Mutating a minibinder against a hemerythrin domain-containing protein

The target is a hemerythrin domain-containing protein from Bacillaceae.

Target sequence: MGFFIEKITYSQLMKQAERQHIALQQLVLEISPFIAKLLQDYGTKHSELHELYFNFHQLQFELEYHMIKAETTVFPKIQLYEKTKDIGSLLITLQTICELNKESELIIDLLKELRKITNGFKPPSEVCAMYKLTYMKLEHFDKNVVEHINLEHHLLFARFVNEVA

Starting binder sequence: RRSRRAAAFRGNHRAVKDLVREVGVDDSEEMEELMREFEELMERYNRRDDDDDDDDFELVSMLRRLLRALLRAIRRIHRRR

Computed backbone of the complex, before any changes:
């Protein structure tokens, strides 16, 4: 009964968000050693690599912190609401979603900085294949973070807040 | 430059401490040990003036370990409830 007024359920949205969390974590683990290696090998010649390393690992921290907080403090409450429709104990949950929304704005700002540092993911001329591959991985990472924020904040959390507020 | 990065790392550490208090994770031996190690690394980081990338690598690695320990501690609480 969903194809005319089809709605992805809160459980389905949270499962999708959790899959995206896993994928982002895997991308971070994959990319991190490449950035560290670039900084060690080329940091003197390419001064932007220190800022790239720092910016990426701030992104890593903010994303992982955000995902832990969402999964442990908000998702269980949305799941309970889906089963019981009880809104009487959701004030703290709504406050936490507000905090998560502010954190997503910081993540977006770090992505803007990443794009600036990498000149839109365009590696410098005459760099090695590892350098070029790292920039390609960073562009893929950027797109996946944006997609995740759209699903988690602009769909899942927005729907929940609109329904219970 | 280095003071900006130090402020960011301290902010990351404070965010972990705040979440620990919020979720009620209190006596994780692993968390306490990692918090002490982070404090020691931050003291060394604050005393150095150079742009030694190894210091950044160590703090990044410690923050990852802190987040993993936090997740493990949270999962222990959820198993008890």
């Amino acid at each position: 009964m969903g194809f005319f007024i089809e709605k992805i359920t809160y459980s389905q949205l949270m499962k999708q968000a959790e899959r995206q969390h896993i994928a982002l974590q895997q991308l971070v683990l994959e990319i991190s050693p490449f950035i560290a290696k670039l900084l060690q090998d080329y940091g003197t010649k390419h001064s932007e690599l220190h800022e790239l390393y720092f910016n990426f690992h701030q992104l890593q921290f903010e994303l992982e912190y955000h995902m832990i907080k969402a999964e442990t403090t908000v998702f269980p409450k949305i799941q309970l609401y889906e089963k019981t429709k009880d809104i009487g104990s959701l004030l703290i949950t709504l406050q936490t979603i507000c905090e998560l929304n502010k954190e997503s704005e910081l993540i977006i700002d770090l992505l803007k900085e990443l794009r600036k540092i990498t000149n839109g993911f365009k590696p410098p001329s005459e760099v090695c294949a590892m350098y070029k591959l790292t920039y390609m991985k960073l562009e893929h990472f950027d797109k996946n973070v944006v997609e995740h924020i759209n699903l988690e904040h602009h769909l899942l959390f927005a729907r929940f807040v609109n329904e219970v507020a | 430059r280095r003071s900006r990065r130090a402020a960011a790392f301290r902010g990351n550490h404070r965010a972990v401490k705040d979440l620990v208090r919020e979720v009620g994770v209190d006596d994780s031996e692993e968390m306490e040990e990692l918090m002490r190690e982070f404090e020691e690394l931050m003291e060394r980081y604050n005393r150095r003036d150079d742009d030694d990338d190894d210091d950044d690598f160590e703090l990044v690695s410690m923050l990852r370990r802190l987040l993993r320990a936090l997740l493990r501690a949270i999962r222990r609480i959820h198993r008890r409830r």

Nothing here has been measured at the bench: the structures and all changes in binding are a model's predictions.

1. The starting binder serves as the template, the best design so far, and receives R5Y and L19W in helix 1. Its Arg5 hydrogen-bonds to target His50 and rests on Phe54, while its Leu19 lies against target Tyr65, Ile68 and Lys69. Predicted binding is much weaker. The model cannot place this design reliably, so there are no contacts to interpret. Tryptophan may be too bulky for the leucine's site, but either mutation could be responsible.

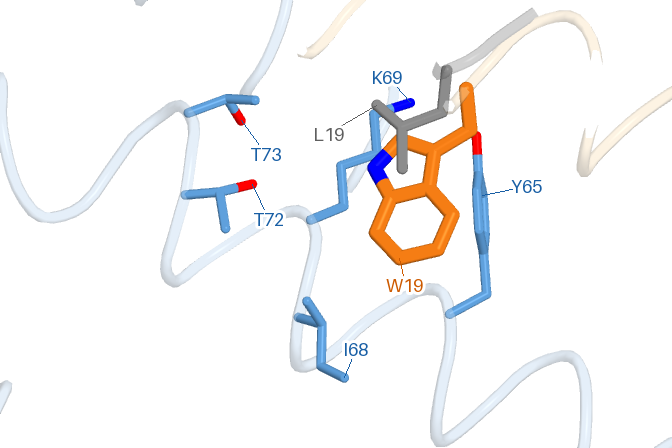
L19W beside target Tyr65, Ile68 and Lys69, with the old side chain in gray, the new one in orange and target residues in blue. These views use one predicted model apiece and draw its polar contacts as dashes; the text follows the consensus of the predictions, so the two can differ.

2. R4E and L67R alter binder Arg4, which forms a salt bridge with target Glu51, and binder Leu67, which meets target Phe61, Glu64 and Ile68 from helix 3. The modelled interaction gets far weaker. The new Glu4 has no lasting partner, and Arg67 pairs with target Glu64 and touches Gln60 and Phe61 but leaves Ile68. The new salt bridge may not repay the cost of putting a charge on a largely nonpolar patch, and the charge reversal near target Glu51 may add to the loss.

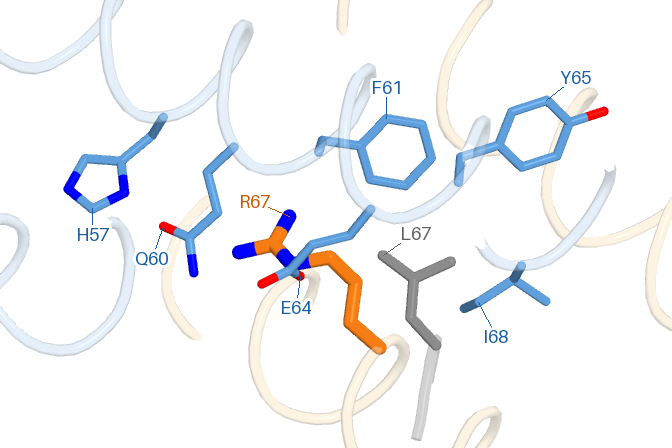
L67R among target Gln60, Phe61, Glu64 and Ile68.

3. This design combines R4H, V60L and R64M. In the template, Arg4 pairs with target Glu51, Val60 touches target Tyr53 and His57, and Arg64 hydrogen-bonds to target Ser32, His57 and Gln60. Predicted binding is about the same, and the template is kept. The binder shifts, leaving His4 without a steady contact, Leu60 on target Tyr53 and Met64 on target Phe54 and His57. New nonpolar packing plausibly offsets the lost polar bonds.

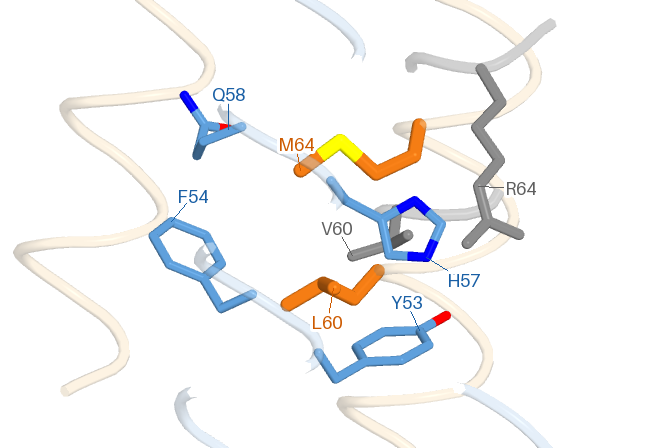
R64M and V60L near target Tyr53, Phe54 and His57, with the old binder overlaid on the new pose.

4. N12R, L19F and D26Q come together. Binder Asn12 hydrogen-bonds to target Gln58 and lies on Phe61; binder Leu19 covers the patch around target Tyr65; and Asp26, in a binder loop, makes no regular contact. By the model, the design is much less likely to bind. Arg12 trades the asparagine's contacts for a salt bridge with target Glu62. Phe19 keeps the leucine's partners, but binder Ala8 and Ala15 lose their packing, which suggests that the larger side chains disturb the seating of helix 1.

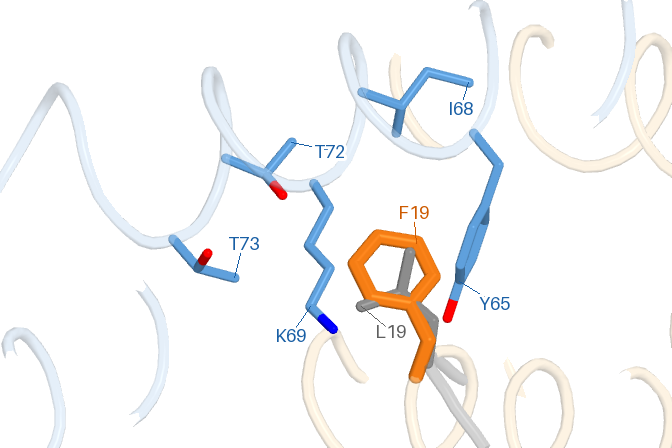
L19F beside target Tyr65, Ile68 and Lys69.

5. N12F replaces the binder asparagine that contacts target Gln58 and Phe61, and E22D shortens a glutamate that only grazes target Lys69 and Thr96. The result is a far weaker modelled interaction, with no dependable placement of the binder. Phenylalanine cannot make the asparagine's hydrogen bond, which is one possible cause, although its effect cannot be separated from that of E22D.

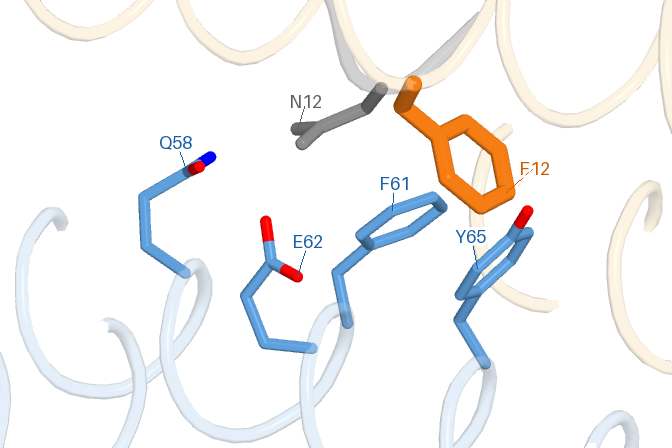
N12F near target Gln58, Phe61, Glu62 and Tyr65, with the variant overlaid on the template's pose.

6. L19I and I74M each exchange one nonpolar side chain for another. Binder Leu19 contacts target Tyr65, Ile68 and Lys69, and binder Ile74 contacts target Thr72. Predicted binding becomes much weaker. Both new residues keep those partners and some packing appears elsewhere, yet binder Arg4, Ala8 and Asp56 lose their contacts with target Glu51, Phe54 and His50, respectively. A local change of shape may be felt at the far end of the interface, but the contacts do not explain so large a loss.

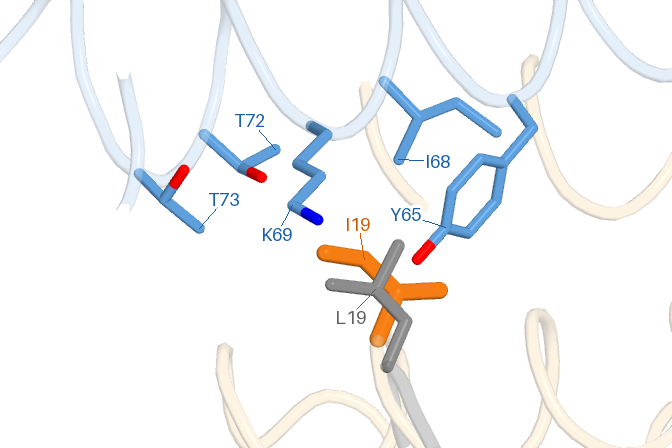
L19I against target Tyr65, Ile68 and Lys69.

7. F9W and V16I enlarge two residues of binder helix 1: Phe9, which sits on target Phe54, and Val16, which sits on target Phe61. The modelled interaction weakens greatly. Trp9 stays on the same ring, whereas Ile16 now only brushes its partner. Binder Arg75 gains a salt bridge with target Glu71, but contacts with target His50, Glu51 and Lys69 are lost. The added bulk probably keeps the helix from settling as before.

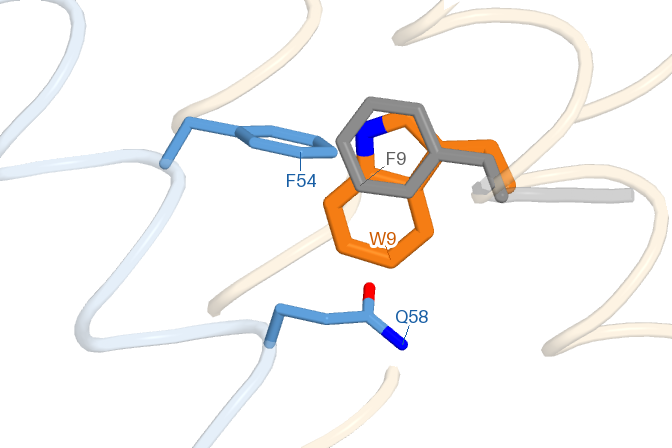
F9W next to target Phe54 and Gln58.

8. L19N and L67F change two binder leucines that share target Ile68. The first also touches target Tyr65 and Lys69, the second target Phe61 and Glu64. The model rates this design far less likely to bind and finds no trustworthy position for it. A polar asparagine may be a poor substitute for leucine's packing, and a rigid ring at position 67 may crowd target Phe61.

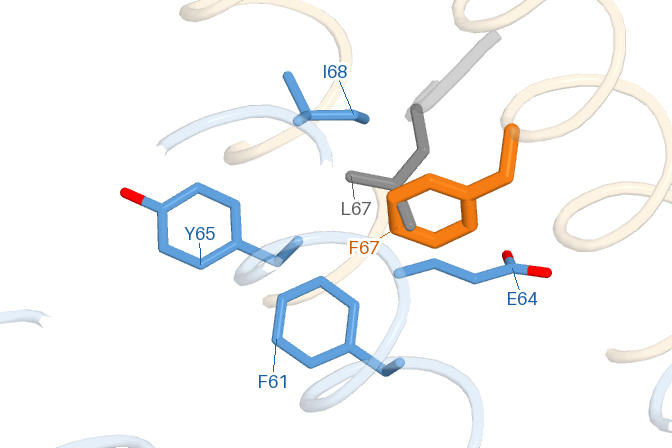
L67F among target Phe61, Glu64, Tyr65 and Ile68.

9. R5H and V60L alter binder Arg5, which contacts target His50 and Phe54, and binder Val60, which contacts target Tyr53 and His57. Predicted binding is stronger, and this design becomes the template. His5 keeps only target Phe54, Leu60 has no steady partner, and the hydrogen bonds to target His50 disappear. Elsewhere, binder Arg4, Val23 and Arg64 gain packing against target Phe54, Thr72 and His57, respectively, the last in place of a hydrogen bond. The benefit may therefore come indirectly, from a small resettling of the binder.

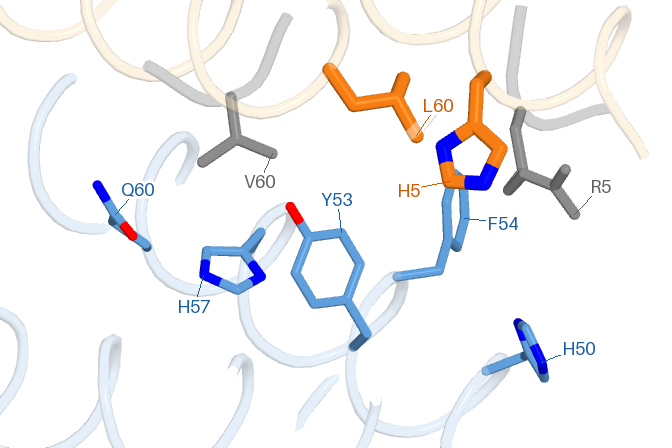
R5H and V60L near target His50, Tyr53, Phe54 and His57.

10. The new template receives N12V and R68S. Its Asn12 contacts target Gln58 and Phe61, while its Arg68 lies along target Leu29 and Gln60 and forms a salt bridge with Glu64. The modelled interaction gets much weaker. The binder adopts a different pose, with Val12 on target Phe61 and Glu64 and Ser68 making no lasting contact. Removing a polar anchor from each of the two contacting helices probably lets the binder slip out of register.

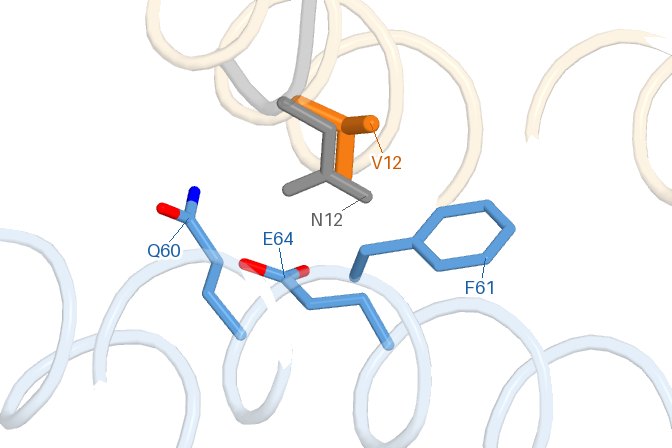
N12V near target Gln60, Phe61 and Glu64, with the old binder overlaid on the new pose.

11. R64L and R72K replace two arginines in binder helix 3. Arg64 hydrogen-bonds to target Ser32 and rests on His57, whereas Arg72 only skims target Gln25, Leu29 and Ile68. Predicted binding is far weaker. Leu64 contacts target Tyr53 and His57, Lys72 has no steady partner, and binder Ile74 comes off target Ile68. Leucine's packing may be too little return for the lost hydrogen bond, though R72K could also contribute.

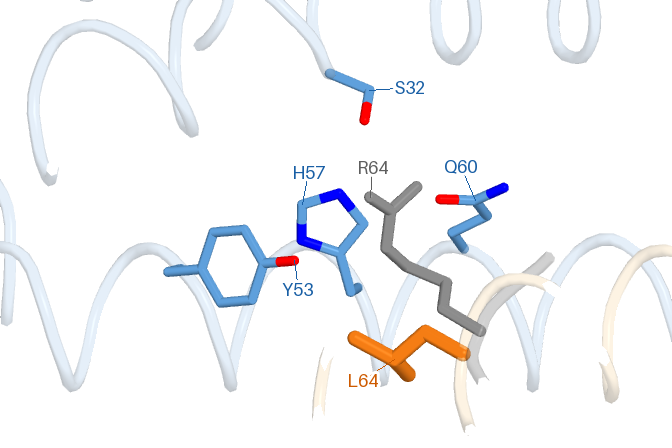
R64L among target Ser32, Tyr53, His57 and Gln60.

12. S28D, R64F and H78F are made together. In the template, Ser28 lies in a loop with no regular target contact, Arg64 meets target Ser32 and His57, and His78 touches target Thr72. The design is more likely to bind, by the model, and becomes the template. Phe64 lies against target Phe54, His57 and Gln58, and binder Leu60 now reaches target Tyr53 and Phe54. Phe78 keeps the histidine's partner, and Asp28 remains free. Like methionine in design 3 and unlike leucine in design 11, Phe64 reaches target Phe54, which may compensate for losing the arginine. No mutation of the three is tested alone, however.

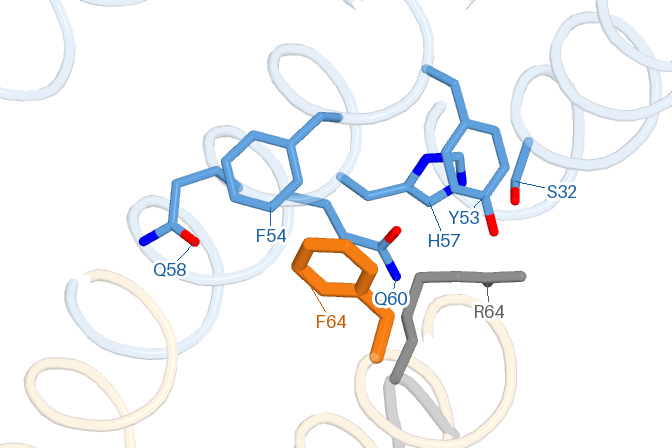
R64F beside target Phe54, His57 and Gln58.

13. F57L, L60A and S61A trim three side chains in binder helix 3. Phe57 contacts target Leu39 and Tyr53, Leu60 contacts target Tyr53 and Phe54, and Ser61 just reaches target Tyr53. The modelled interaction is essentially unchanged, so the template stays. Leu57 keeps both partners, Ala61 still grazes the tyrosine, and Ala60 loses contact. Packing from position 60 appears dispensable in this setting.

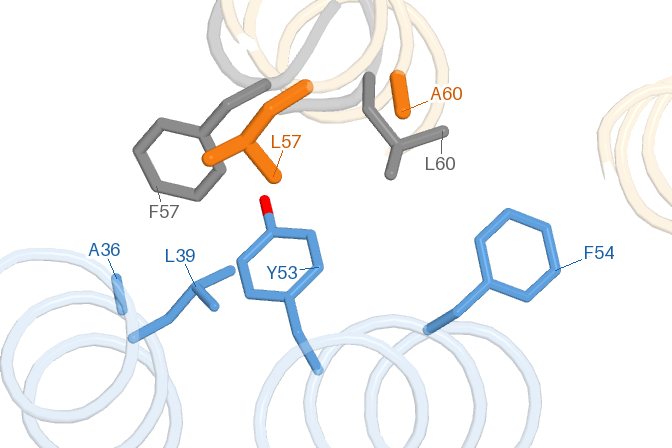
F57L and L60A near target Leu39, Tyr53 and Phe54.

14. F57L and S61A are now joined by E58R. Binder Glu58 has no steady partner, while its neighbors Phe57 and Ser61 face target Tyr53, the ring also touching target Leu39. By the model, this design is about as likely to bind as the template, which is retained. Leu57 and Ala61 reproduce the old contacts and Arg58 finds none, which probably explains why the charge reversal is tolerated.

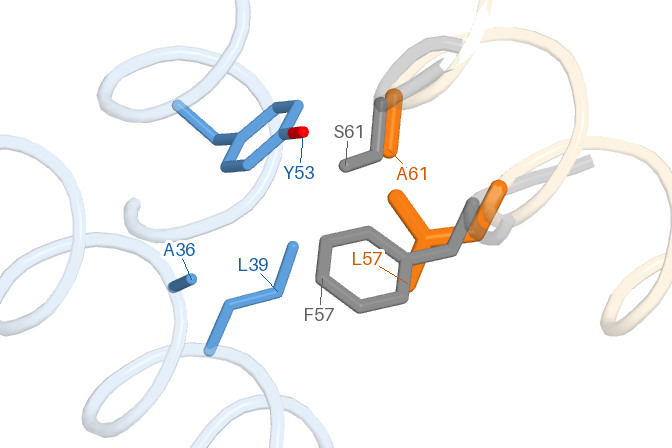
F57L and S61A near target Ala36, Leu39 and Tyr53.

15. H5R, A8Q and F57L alter binder His5 and Ala8, both on target Phe54, and binder Phe57, on target Leu39 and Tyr53. Predicted binding holds level, and the mutations are not carried forward. All three new residues keep the old partners, Gln8 adds target Gln58, and binder Leu60 loses target Tyr53. Restoring arginine brings no net cost here, which suggests that histidine is not essential at position 5.

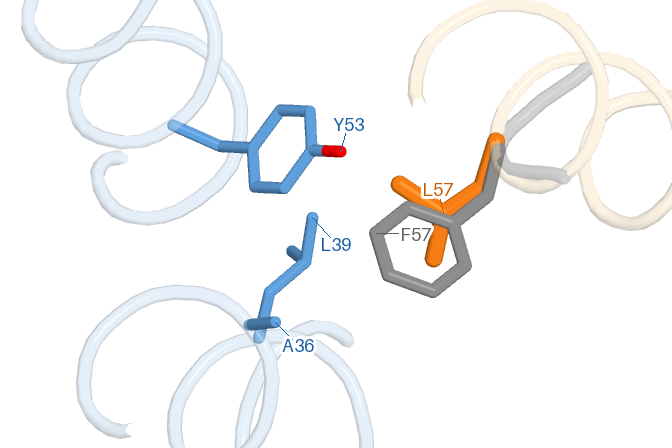
F57L beside target Ala36, Leu39 and Tyr53.

The best design overall is design 12, which carries R5H, S28D, V60L, R64F and H78F. Its predicted binding is much stronger than that of the starting binder, and its interface is modelled with confidence.

Final binder sequence: RRSRHAAAFRGNHRAVKDLVREVGVDDDEEMEELMREFEELMERYNRRDDDDDDDDFELLSMLFRLLRALLRAIRRIFRRR

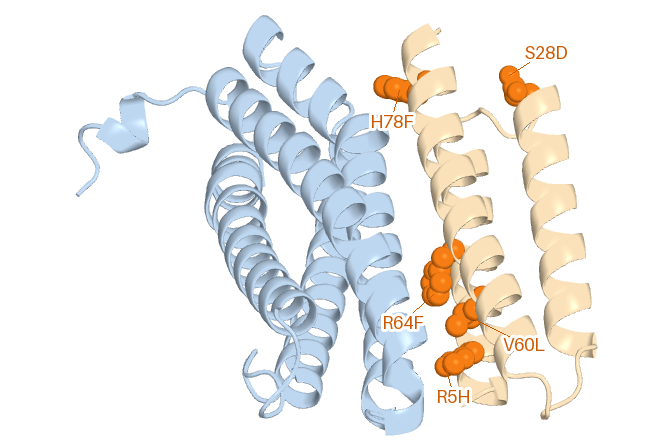
The whole final complex, with the target in pale blue, the binder in pale orange and side chains that differ from the start as orange spheres.

The predictions favor a binder that lays two helices along the target's nonpolar stripe of Tyr53, Phe54, Phe61, Tyr65 and Ile68. On binder helix 1, they favor a close fit from modest side chains: Asn12 to hydrogen-bond with target Gln58, Val16 on target Phe61, and Ala15 and Leu19 on target Tyr65. On helix 3, they favor Leu67 and Leu71 against target Phe61, along with the combination of aromatic Phe64, beside target Phe54 and His57, and Phe78, on target Thr72. Charged residues close the ends of the modelled interface, where binder Arg4 pairs with target Glu51 and binder Arg75 and Arg79 pair with target Glu71.

Binder positions 5, 8, 57, 58, 60 and 61 accept some variation with little predicted effect. The predictions argue against replacing binder Asn12, Leu19 or Leu67, enlarging positions 9 and 16, shortening Arg68 or placing leucine at position 64. Each of these cautions rests on designs with more than one mutation, so it marks a likely risk without proving a single cause.